Fitting an antibody to the strands and helix of an acylphosphatase

How does an antibody grip a surface where backbone hydrogen-bonding groups, nonpolar side chains and charges lie side by side? Covering the nonpolar parts is favorable, but every polar group that loses its water needs a new partner. That is the problem posed by our site, a set of strands and a neighboring helix on acylphosphatase from Hydrogenothermaceae.

Here is the target: MQLHIIFAGRVQGVGFRKFVKKVANQMNVRGFVRNLPDGTVEVLAEADEETLKNFFQAIENGPPLASVNGIRYEFLEKEGGFDEFKIEY

And here is the starting antibody Fv: VH: QVQLVQSGAEVKKPGASVKVSCKAFGYNSKLYTLHWVRQAPGQGLEWVGWINLLFDNTNYAQKFQGRVTMTRDTSISTAYMELSRLRSDDTAVYYCAREKGPYGYLDIWGQGTMVTVSS VL: DIQMTQSPSSVSASVGDRVTIACRASESITSYLNWYQQRPGKAPQLLIYAASTLQSGVPSRFSGSGSGTDFTLTINSLQPEDFATYYCQQNYSNNPTFGGGTKLEIK

Predicted complex (target, then binder):
């Protein structure tokens, strides 16, 4: 299963991508995180449903310097074949 | 077919409570956020709140904080909105609507539930 | 909350006219702006999401533009079924808000 998230607010330049990668590695979540040109952060995560639920809750507030004021997400019933979690540019 | 079906119209007196239901058909409803939006007669759309059906967390408009409760029963694909201490200016059609991610738009709306509050 | 100001509140137009409706946010919402159409006695229906993306099944005479704080819905060559009320909505924040609506009436 995949979880696709977009974070809005003060979310770039605050260590958000490194924070997400750290949590993903701790929870054995695969996928990627990247900055988008519109100032948001995109996360695509792959794991079982319960892991993805816990992963979302672990990252939803971001790192201490972030100010998340909007979150949009969608669960996808597919497997994308990711073997690690990466920061993408 | 994907749809949201709401409970029938309600007539209430001031000070009472109302509980409106919204049942989902044709999709895995627990994976989505559901919004409640109301419209007083002749007026615009007003956001009441949302409930995330997977995490069972909620966010309410400040105007309704302390008077509204949103719940769900995932075993029957149904969400509820309860509004307490009703007053005449709560007379409105109440809609439920599904949020489609990750761009956050309301793609499927229920048919609406008329709630009339009159003395 | 992010306030959404819609203008005009109503407009009179004829079939075949071009109509433009404006929506302004009190702070930047990037492109997280949706447009809904509501016909009398019906639930709202999604027209446009992400400022400019047409929902499946929406006629190409509808278009949206803008980013940041200023957004526009344009209807080219109005049809009889387009006489309805139009709402913008931001969903940038966790606390979505609607514009006040624009009623499009037959002249």
């Amino acid at each position: 299963m995949q979880l696709h998230i977009i974070f809005a607010g003060r979310v770039q330049g605050v260590g958000f991508r490194k924070f997400v990668k750290k949590v993903a590695n701790q929870m054995n979540v695969r996928g990627f995180v990247r900055n988008l040109p519109d100032g948001t952060v995109e996360v695509l995560a792959e794991a079982d449903e319960e892991t993805l639920k816990n992963f979302f809750q672990a990252i939803e507030n971001g790192p201490p310097l972030a100010s998340v004021n909007g979150i949009r997400y969608e669960f996808l019933e597919k497997e994308g074949g990711f073997d690690e979690f990466k920061i993408e540019y | 077919q994907v749809q949201l079906v709401q409970s029938g119209a309600e007539v209430k007196k001031p000070g009472a409570s109302v509980k409106v239901s919204c049942k989902a058909f044709g999709y895995n409803s627990k994976l989505y956020t559901l919004h409640w939006v109301r419209q007083a007669p002749g007026q615009g759309l007003e956001w009441v709140g949302w409930i995330n059906l997977l995490f069972d967390n909620t966010n309410y408009a400040q105007k309704f904080q302390g008077r509204v409760t949103m719940t769900r029963d995932t075993s029957i694909s149904t969400a509820y909105m309860e509004l307490s201490r009703l007053r005449s200016d709560d007379t409105a059609v109440y809609y439920c609507a599904r949020e489609k991610g990750p761009y956050g738009y309301l793609d499927i709306w229920g048919q609406g539930t008329m709630v009339t509050v009159s003395s | 909350d992010i306030q959404m100001t819609q203008s005009p509140s109503s407009v009179s137009a004829s079939v075949g006219d071009r109509v433009t409706i404006a929506c302004r946010a009190s702070e930047s919402i990037t492109s997280y702006l949706n447009w809904y159409q509501q016909r009398p006695g019906k639930a709202p229906q999604l027209l446009i999401y992400a400022a400019s993306t047409l929902q499946s099944g929406v006629p190409s005479r509808f278009s949206g533009s803008g980013s940041g704080t200023d957004f526009t819905l344009t209807i080219n060559s109005l049809q009889p079924e387009d006489f309805a009320t139009y709402y913008c909505q931001q969903n940038y924040s966790n606390n979505p808000t609607f514009g006040g609506g624009t009623k499009l009436e037959i002249k």

Every structure and outcome we discuss is a computed prediction, not a measurement. Numbering is sequential along each chain and follows no antibody scheme. Antibody residues are labelled heavy-chain or light-chain, and each trial starts from the best design so far, the baseline.

We begin with heavy-chain N28L in CDR-H1, where the asparagine hydrogen-bonds to target E77. The prediction places this variant far below the baseline, which stays. No reliable pose emerges, so we can only infer that losing the polar partner for target E77 matters.

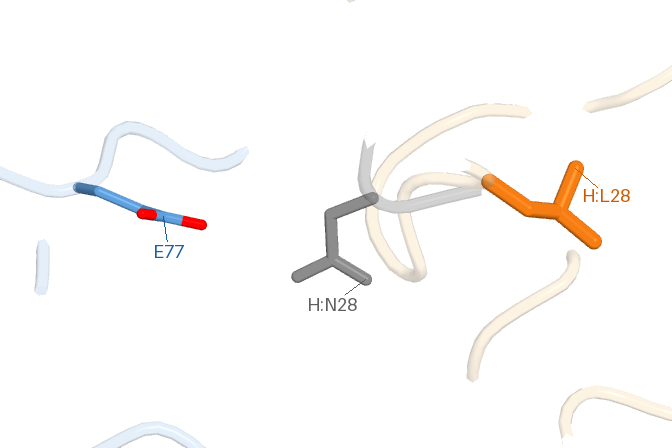
Heavy-chain N28L is overlaid on the earlier pose near target E77, with the old side chain gray, the new one orange and target residues blue. The close-ups each come from a single predicted structure, whose polar contacts are dashed; some don't hold up in repeat predictions, and the text doesn't count them.

Heavy-chain P102T changes a CDR-H3 proline that rests on target strand residues H4 and I6. Modelling suggests better binding, and this becomes the baseline. Threonine keeps both contacts, although light-chain Y92 loses its hydrogen bond to the backbone of target G9. Perhaps threonine fills the same small space while freeing the loop from proline's constraint.

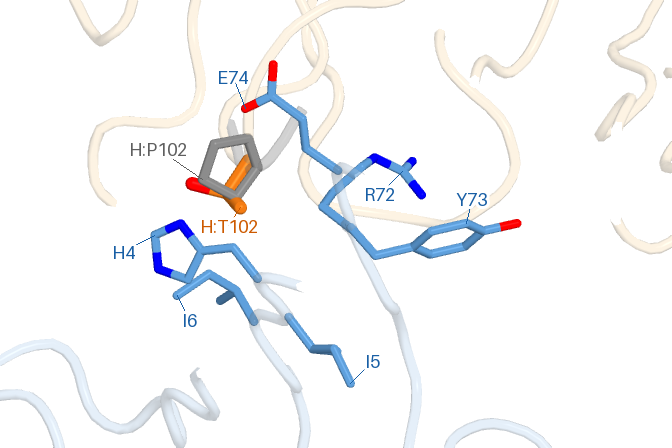
Heavy-chain P102T is shown with target H4, I6 and Y73.

Heavy-chain L53P alters a CDR-H2 leucine with no lasting target contact. This variant is predicted to bind more strongly, so we carry it forward. The proline lies against target Y73 and F75, and heavy-chain T33 gains a hydrogen bond to that tyrosine. Heavy-chain L54 also takes over from heavy-chain F55 in touching target F56 and Y73. Proline may shape the loop to suit this aromatic patch.

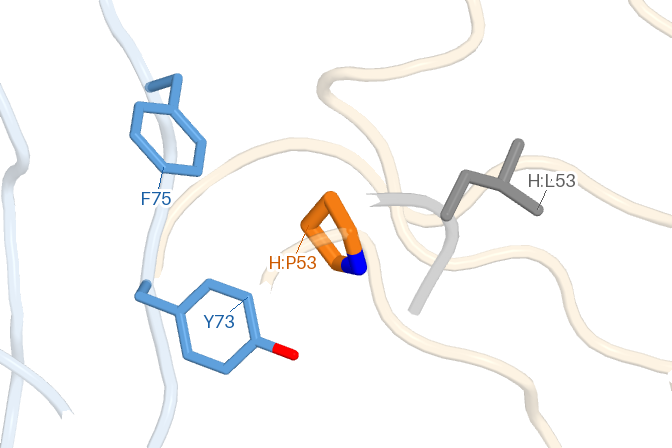
Heavy-chain L53P is shown with target Y73 and F75.

Light-chain Y92K replaces a CDR-L3 tyrosine that leans on target A8. The computed result is likely a poorer binder, and the tyrosine stays. Lysine only grazes target G70 and R72. A flexible, charged chain is probably a poor substitute for a ring covering a small nonpolar residue.

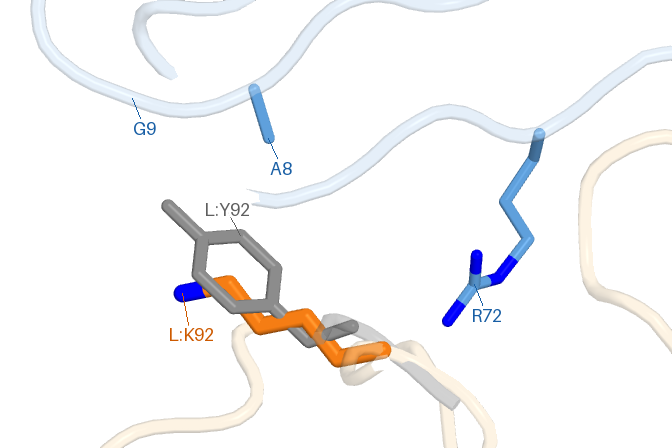
Light-chain Y92K is shown with target A8, G9 and R72.

Next comes heavy-chain N52R+L54F+N57K, all in CDR-H2. Heavy-chain N52 scarcely reaches target Y73, the leucine touches target K53, F56, Y73 and F75, and heavy-chain N57 has no regular partner. The prediction is greatly enhanced binding, and all three mutations enter the baseline.

The arginine lies against target Y73 and hydrogen-bonds to the backbone of target I71. The phenylalanine contacts target E49, K53 and F75, while the lysine forms a salt bridge with target E60. The longer side chains plausibly let one loop hold both strand and helix, but this trial cannot divide the credit.

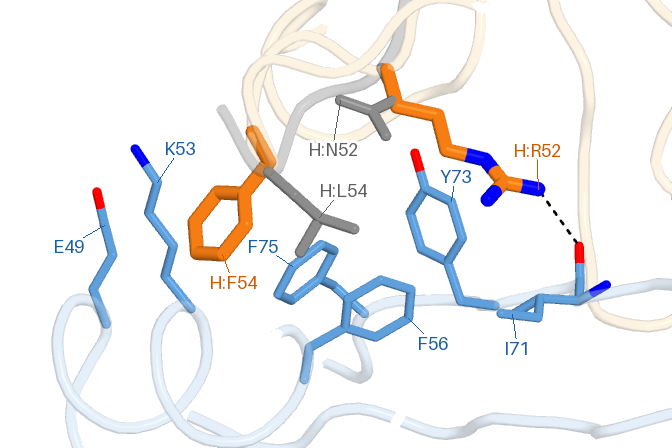
Heavy-chain N52R and L54F are shown with target E49, K53, I71, Y73 and F75.

Now take heavy-chain F54K+G104E with light-chain T30Y. The phenylalanine touches target E49, K53 and F75, the glycine brushes target R72, and the threonine meets target D38. The calculation puts the combination far below the baseline, so we drop it.

The lysine forms a salt bridge with target E49 and keeps the other two neighbors, the tyrosine still meets target D38, and the glutamate finds no stable partner. CDR-H3 even gains contacts with target H4 and R72. The contacts do not explain the decline.

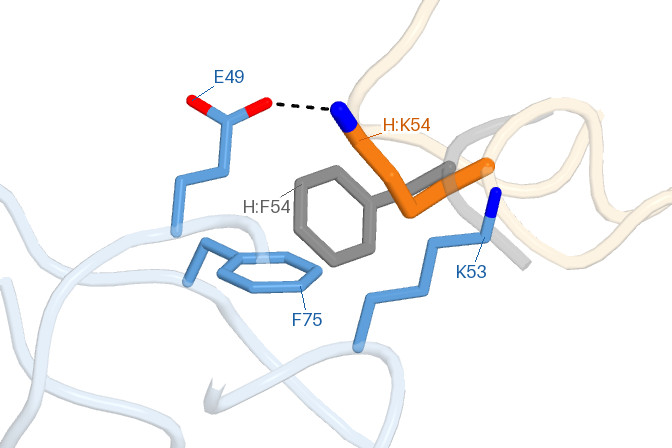
Heavy-chain F54K is shown with target E49, K53 and F75.

Heavy-chain L31I+Y103R comes together with light-chain Y92V. The leucine rests on target F75, and heavy-chain Y103 skims target R72. Light-chain Y92 covers target A8, hydrogen-bonds to the backbone of target G9, and bonds through its own backbone to target R72. Modelling suggests poorer binding, and none is kept.

Both heavy-chain replacements contact the target much as before, but valine makes only glancing contacts. The salt bridge from heavy-chain K30 to target E49 also goes, as does the contact of light-chain N94 with target G70. Losing the light-chain ring may contribute, as with lysine earlier, though it is not isolated here.

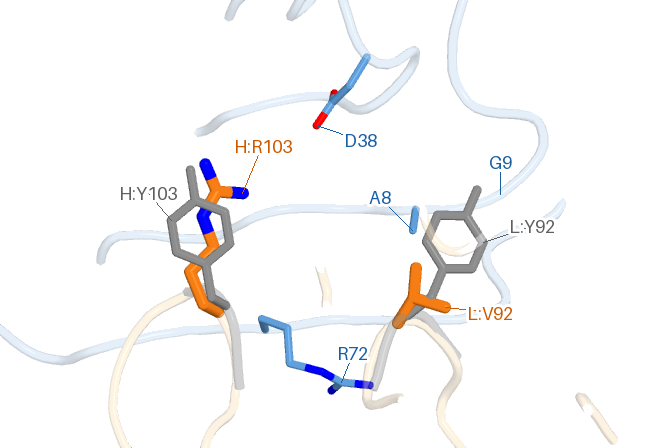
Light-chain Y92V and heavy-chain Y103R are shown with target A8, G9, D38 and R72.

Light-chain N91Q lengthens a residue whose backbone hydrogen-bonds to target R72. The variant is expected to bind about as strongly as the baseline, which we retain. The bond survives, presumably because it does not involve the side chain.

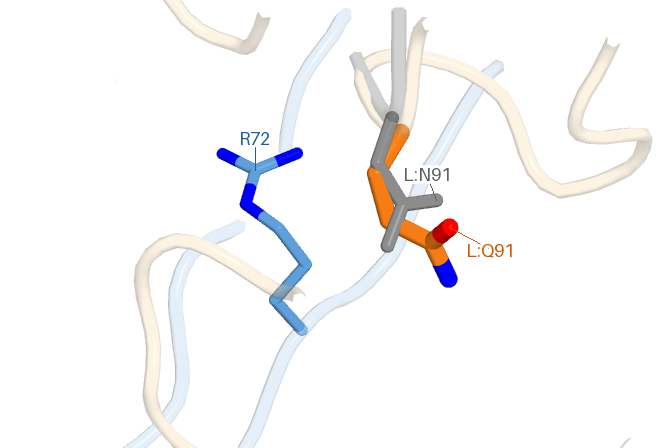
Light-chain N91Q is shown with target R72.

Heavy-chain R52G removes the side chain that meets target Y73 and the backbone of target I71. By prediction this is a far poorer binder, so arginine stays. Glycine hardly reaches target Y73, and heavy-chain T33 and T102 lose their hold on it too. The arginine seems to support its neighbors' contacts as well as making its own.

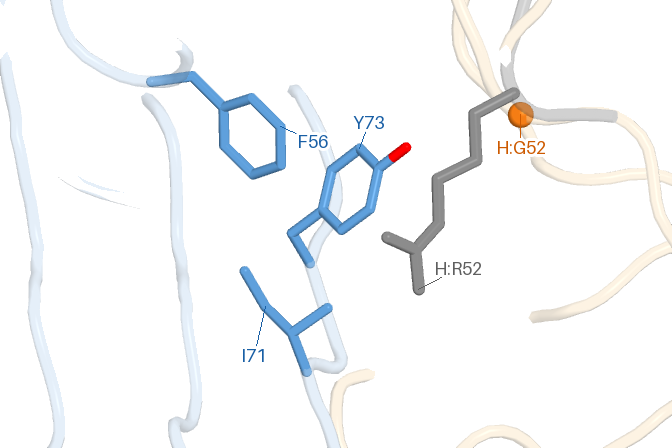
Heavy-chain R52G is shown with target F56, I71 and Y73.

Heavy-chain F54D puts an acid in place of the ring lying against target E49, K53 and F75. The predicted effect is reduced binding, and the baseline holds. Aspartate instead touches target F56 and hydrogen-bonds to target Y73, but sits near the like charge of target E60. Heavy-chain T33 and R52 lose their hydrogen bonds to the strand. Repulsion and the missing ring may both contribute.

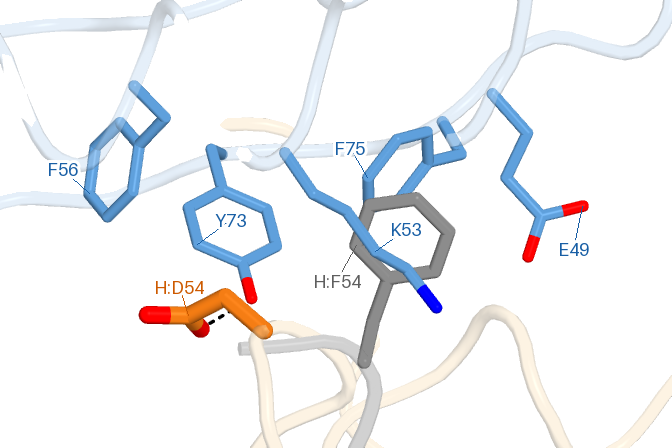
Heavy-chain F54D is shown with target E49, K53, F56, Y73 and F75.

In heavy-chain Y32N+T102R+G104E, the original tyrosine grazes target Y73, the threonine sits against target H4, I6 and Y73, and the glycine brushes target R72. The prediction ranks this set far below the baseline, and we leave it behind. There is no trustworthy pose to inspect. Two larger, charged residues may crowd CDR-H3, but no single mutation can be blamed.

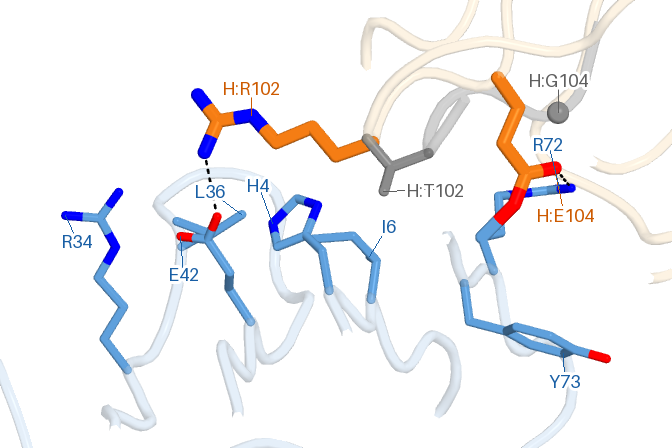
Heavy-chain T102R and G104E are shown with target H4, I6, R72 and Y73.

Heavy-chain F54Q offers a neutral amide where the ring meets target E49, K53 and F75. The calculation suggests poorer binding, so phenylalanine remains. Glutamine touches target F56 and hydrogen-bonds to target E60, while heavy-chain T33 loses its backbone bond to target Y73. Since neutral and acidic replacements both fall short, this position probably favors nonpolar bulk.

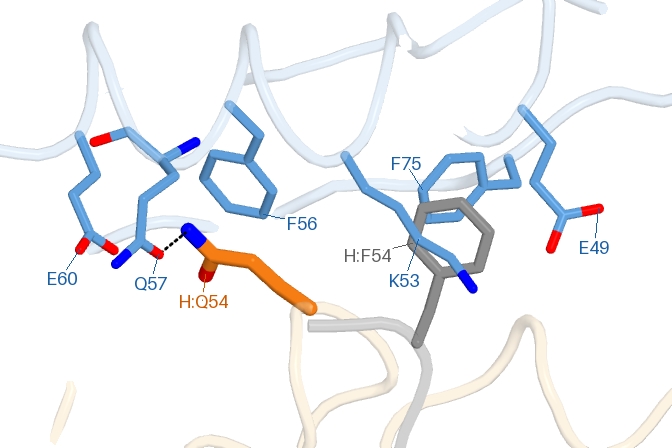
Heavy-chain F54Q is shown with target E49, K53, F56, E60 and F75.

Heavy-chain T102Q extends the residue nestled against target H4, I6 and Y73. This variant is predicted to bind much more weakly and is set aside. Of those contacts glutamine keeps only target I6, adding a backbone hydrogen bond to target R72. Despite some gains elsewhere, heavy-chain K30 loses its salt bridge and heavy-chain T33 its bonds to target Y73. The spot appears to suit a compact side chain.

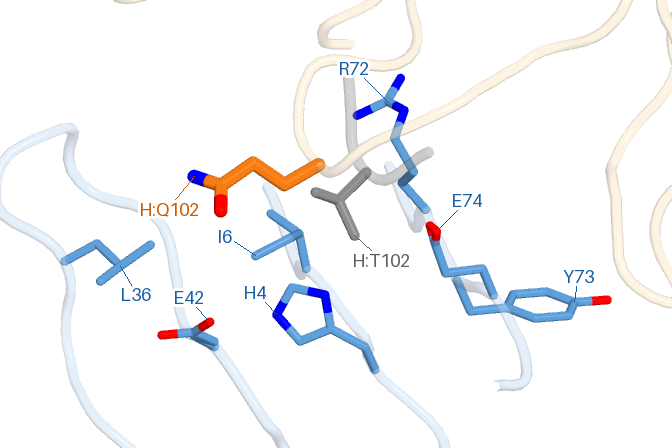
Heavy-chain T102Q is shown with target H4, I6, R72 and Y73.

Light-chain N94E changes an asparagine that pairs backbone to backbone with target N69, rests on target G70 and hydrogen-bonds to the backbone of target I71. The modelled variant is likely a much poorer binder, so asparagine stays. Glutamate keeps the latter two contacts but loses the backbone pairing, and heavy-chain T33 and T102 let go of target Y73. Its length or charge may shift how the antibody sits along the strand.

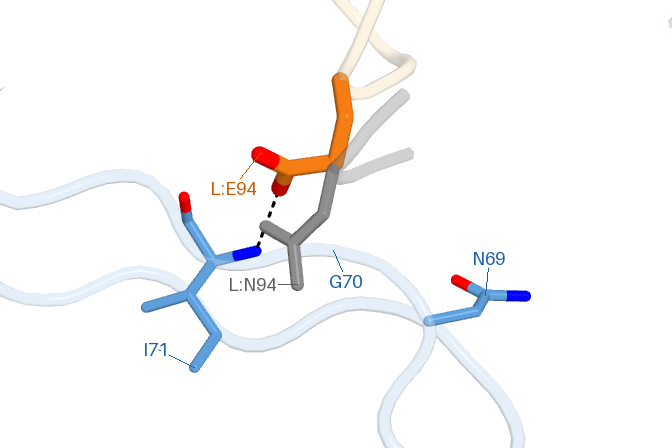
Light-chain N94E is shown with target N69, G70 and I71.

Heavy-chain Y105P replaces a CDR-H3 tyrosine with no persistent target contact. The prediction is sharply reduced binding, and we keep the tyrosine. Proline has no persistent contact either, yet heavy-chain T33 and T102 again lose target Y73. The effect is presumably indirect, through the shape of the loop.

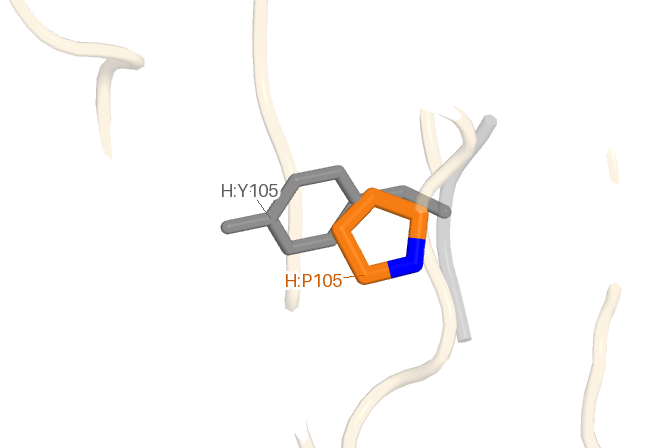
Heavy-chain Y105P is shown with no target residue close enough to draw.

The best design overall therefore carries heavy-chain N52R+L53P+L54F+N57K+P102T. It is predicted to bind far better than the start, with a confidently modelled interface.

Its sequence is: VH: QVQLVQSGAEVKKPGASVKVSCKAFGYNSKLYTLHWVRQAPGQGLEWVGWIRPFFDKTNYAQKFQGRVTMTRDTSISTAYMELSRLRSDDTAVYYCAREKGTYGYLDIWGQGTMVTVSS VL: DIQMTQSPSSVSASVGDRVTIACRASESITSYLNWYQQRPGKAPQLLIYAASTLQSGVPSRFSGSGSGTDFTLTINSLQPEDFATYYCQQNYSNNPTFGGGTKLEIK

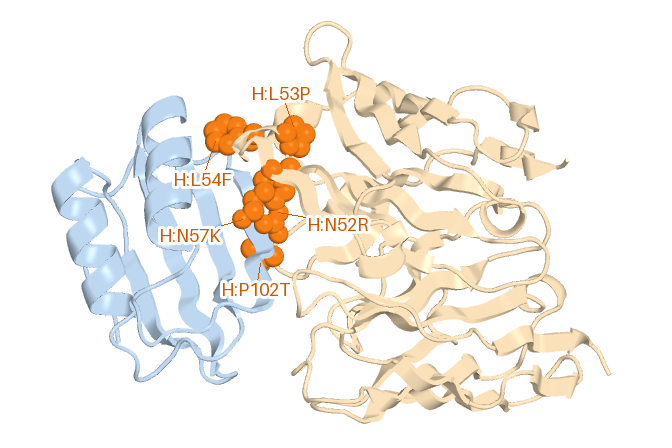
The whole final complex shows the target in pale blue and the antibody in pale orange, with side chains that differ from the start as orange spheres.

So what does this target want? The predictions favor a hydrogen-bonded grip along the target strand from N69 to Y73, supplied by heavy-chain T33 and R52 and light-chain N91, Y92 and N94. They prefer arginine's reach at heavy-chain 52, an aromatic ring at light-chain 92 and a short neutral amide at light-chain 94, while light-chain 91 accepts either amide. Against target H4 and I6, they favor a compact threonine at heavy-chain 102.

Toward the helix, the favored arrangement is a nonpolar ring at heavy-chain 54 following a proline at 53, with heavy-chain K30, D56 and K57 meeting the opposite charges of target E49, K53 and E60. The predictions argue against polar replacements at heavy-chain 54, long side chains at heavy-chain 102, leucine at heavy-chain 28 and proline at heavy-chain 105. More broadly, they advise against trading the hydrogen bonds around target Y73 for a new contact elsewhere.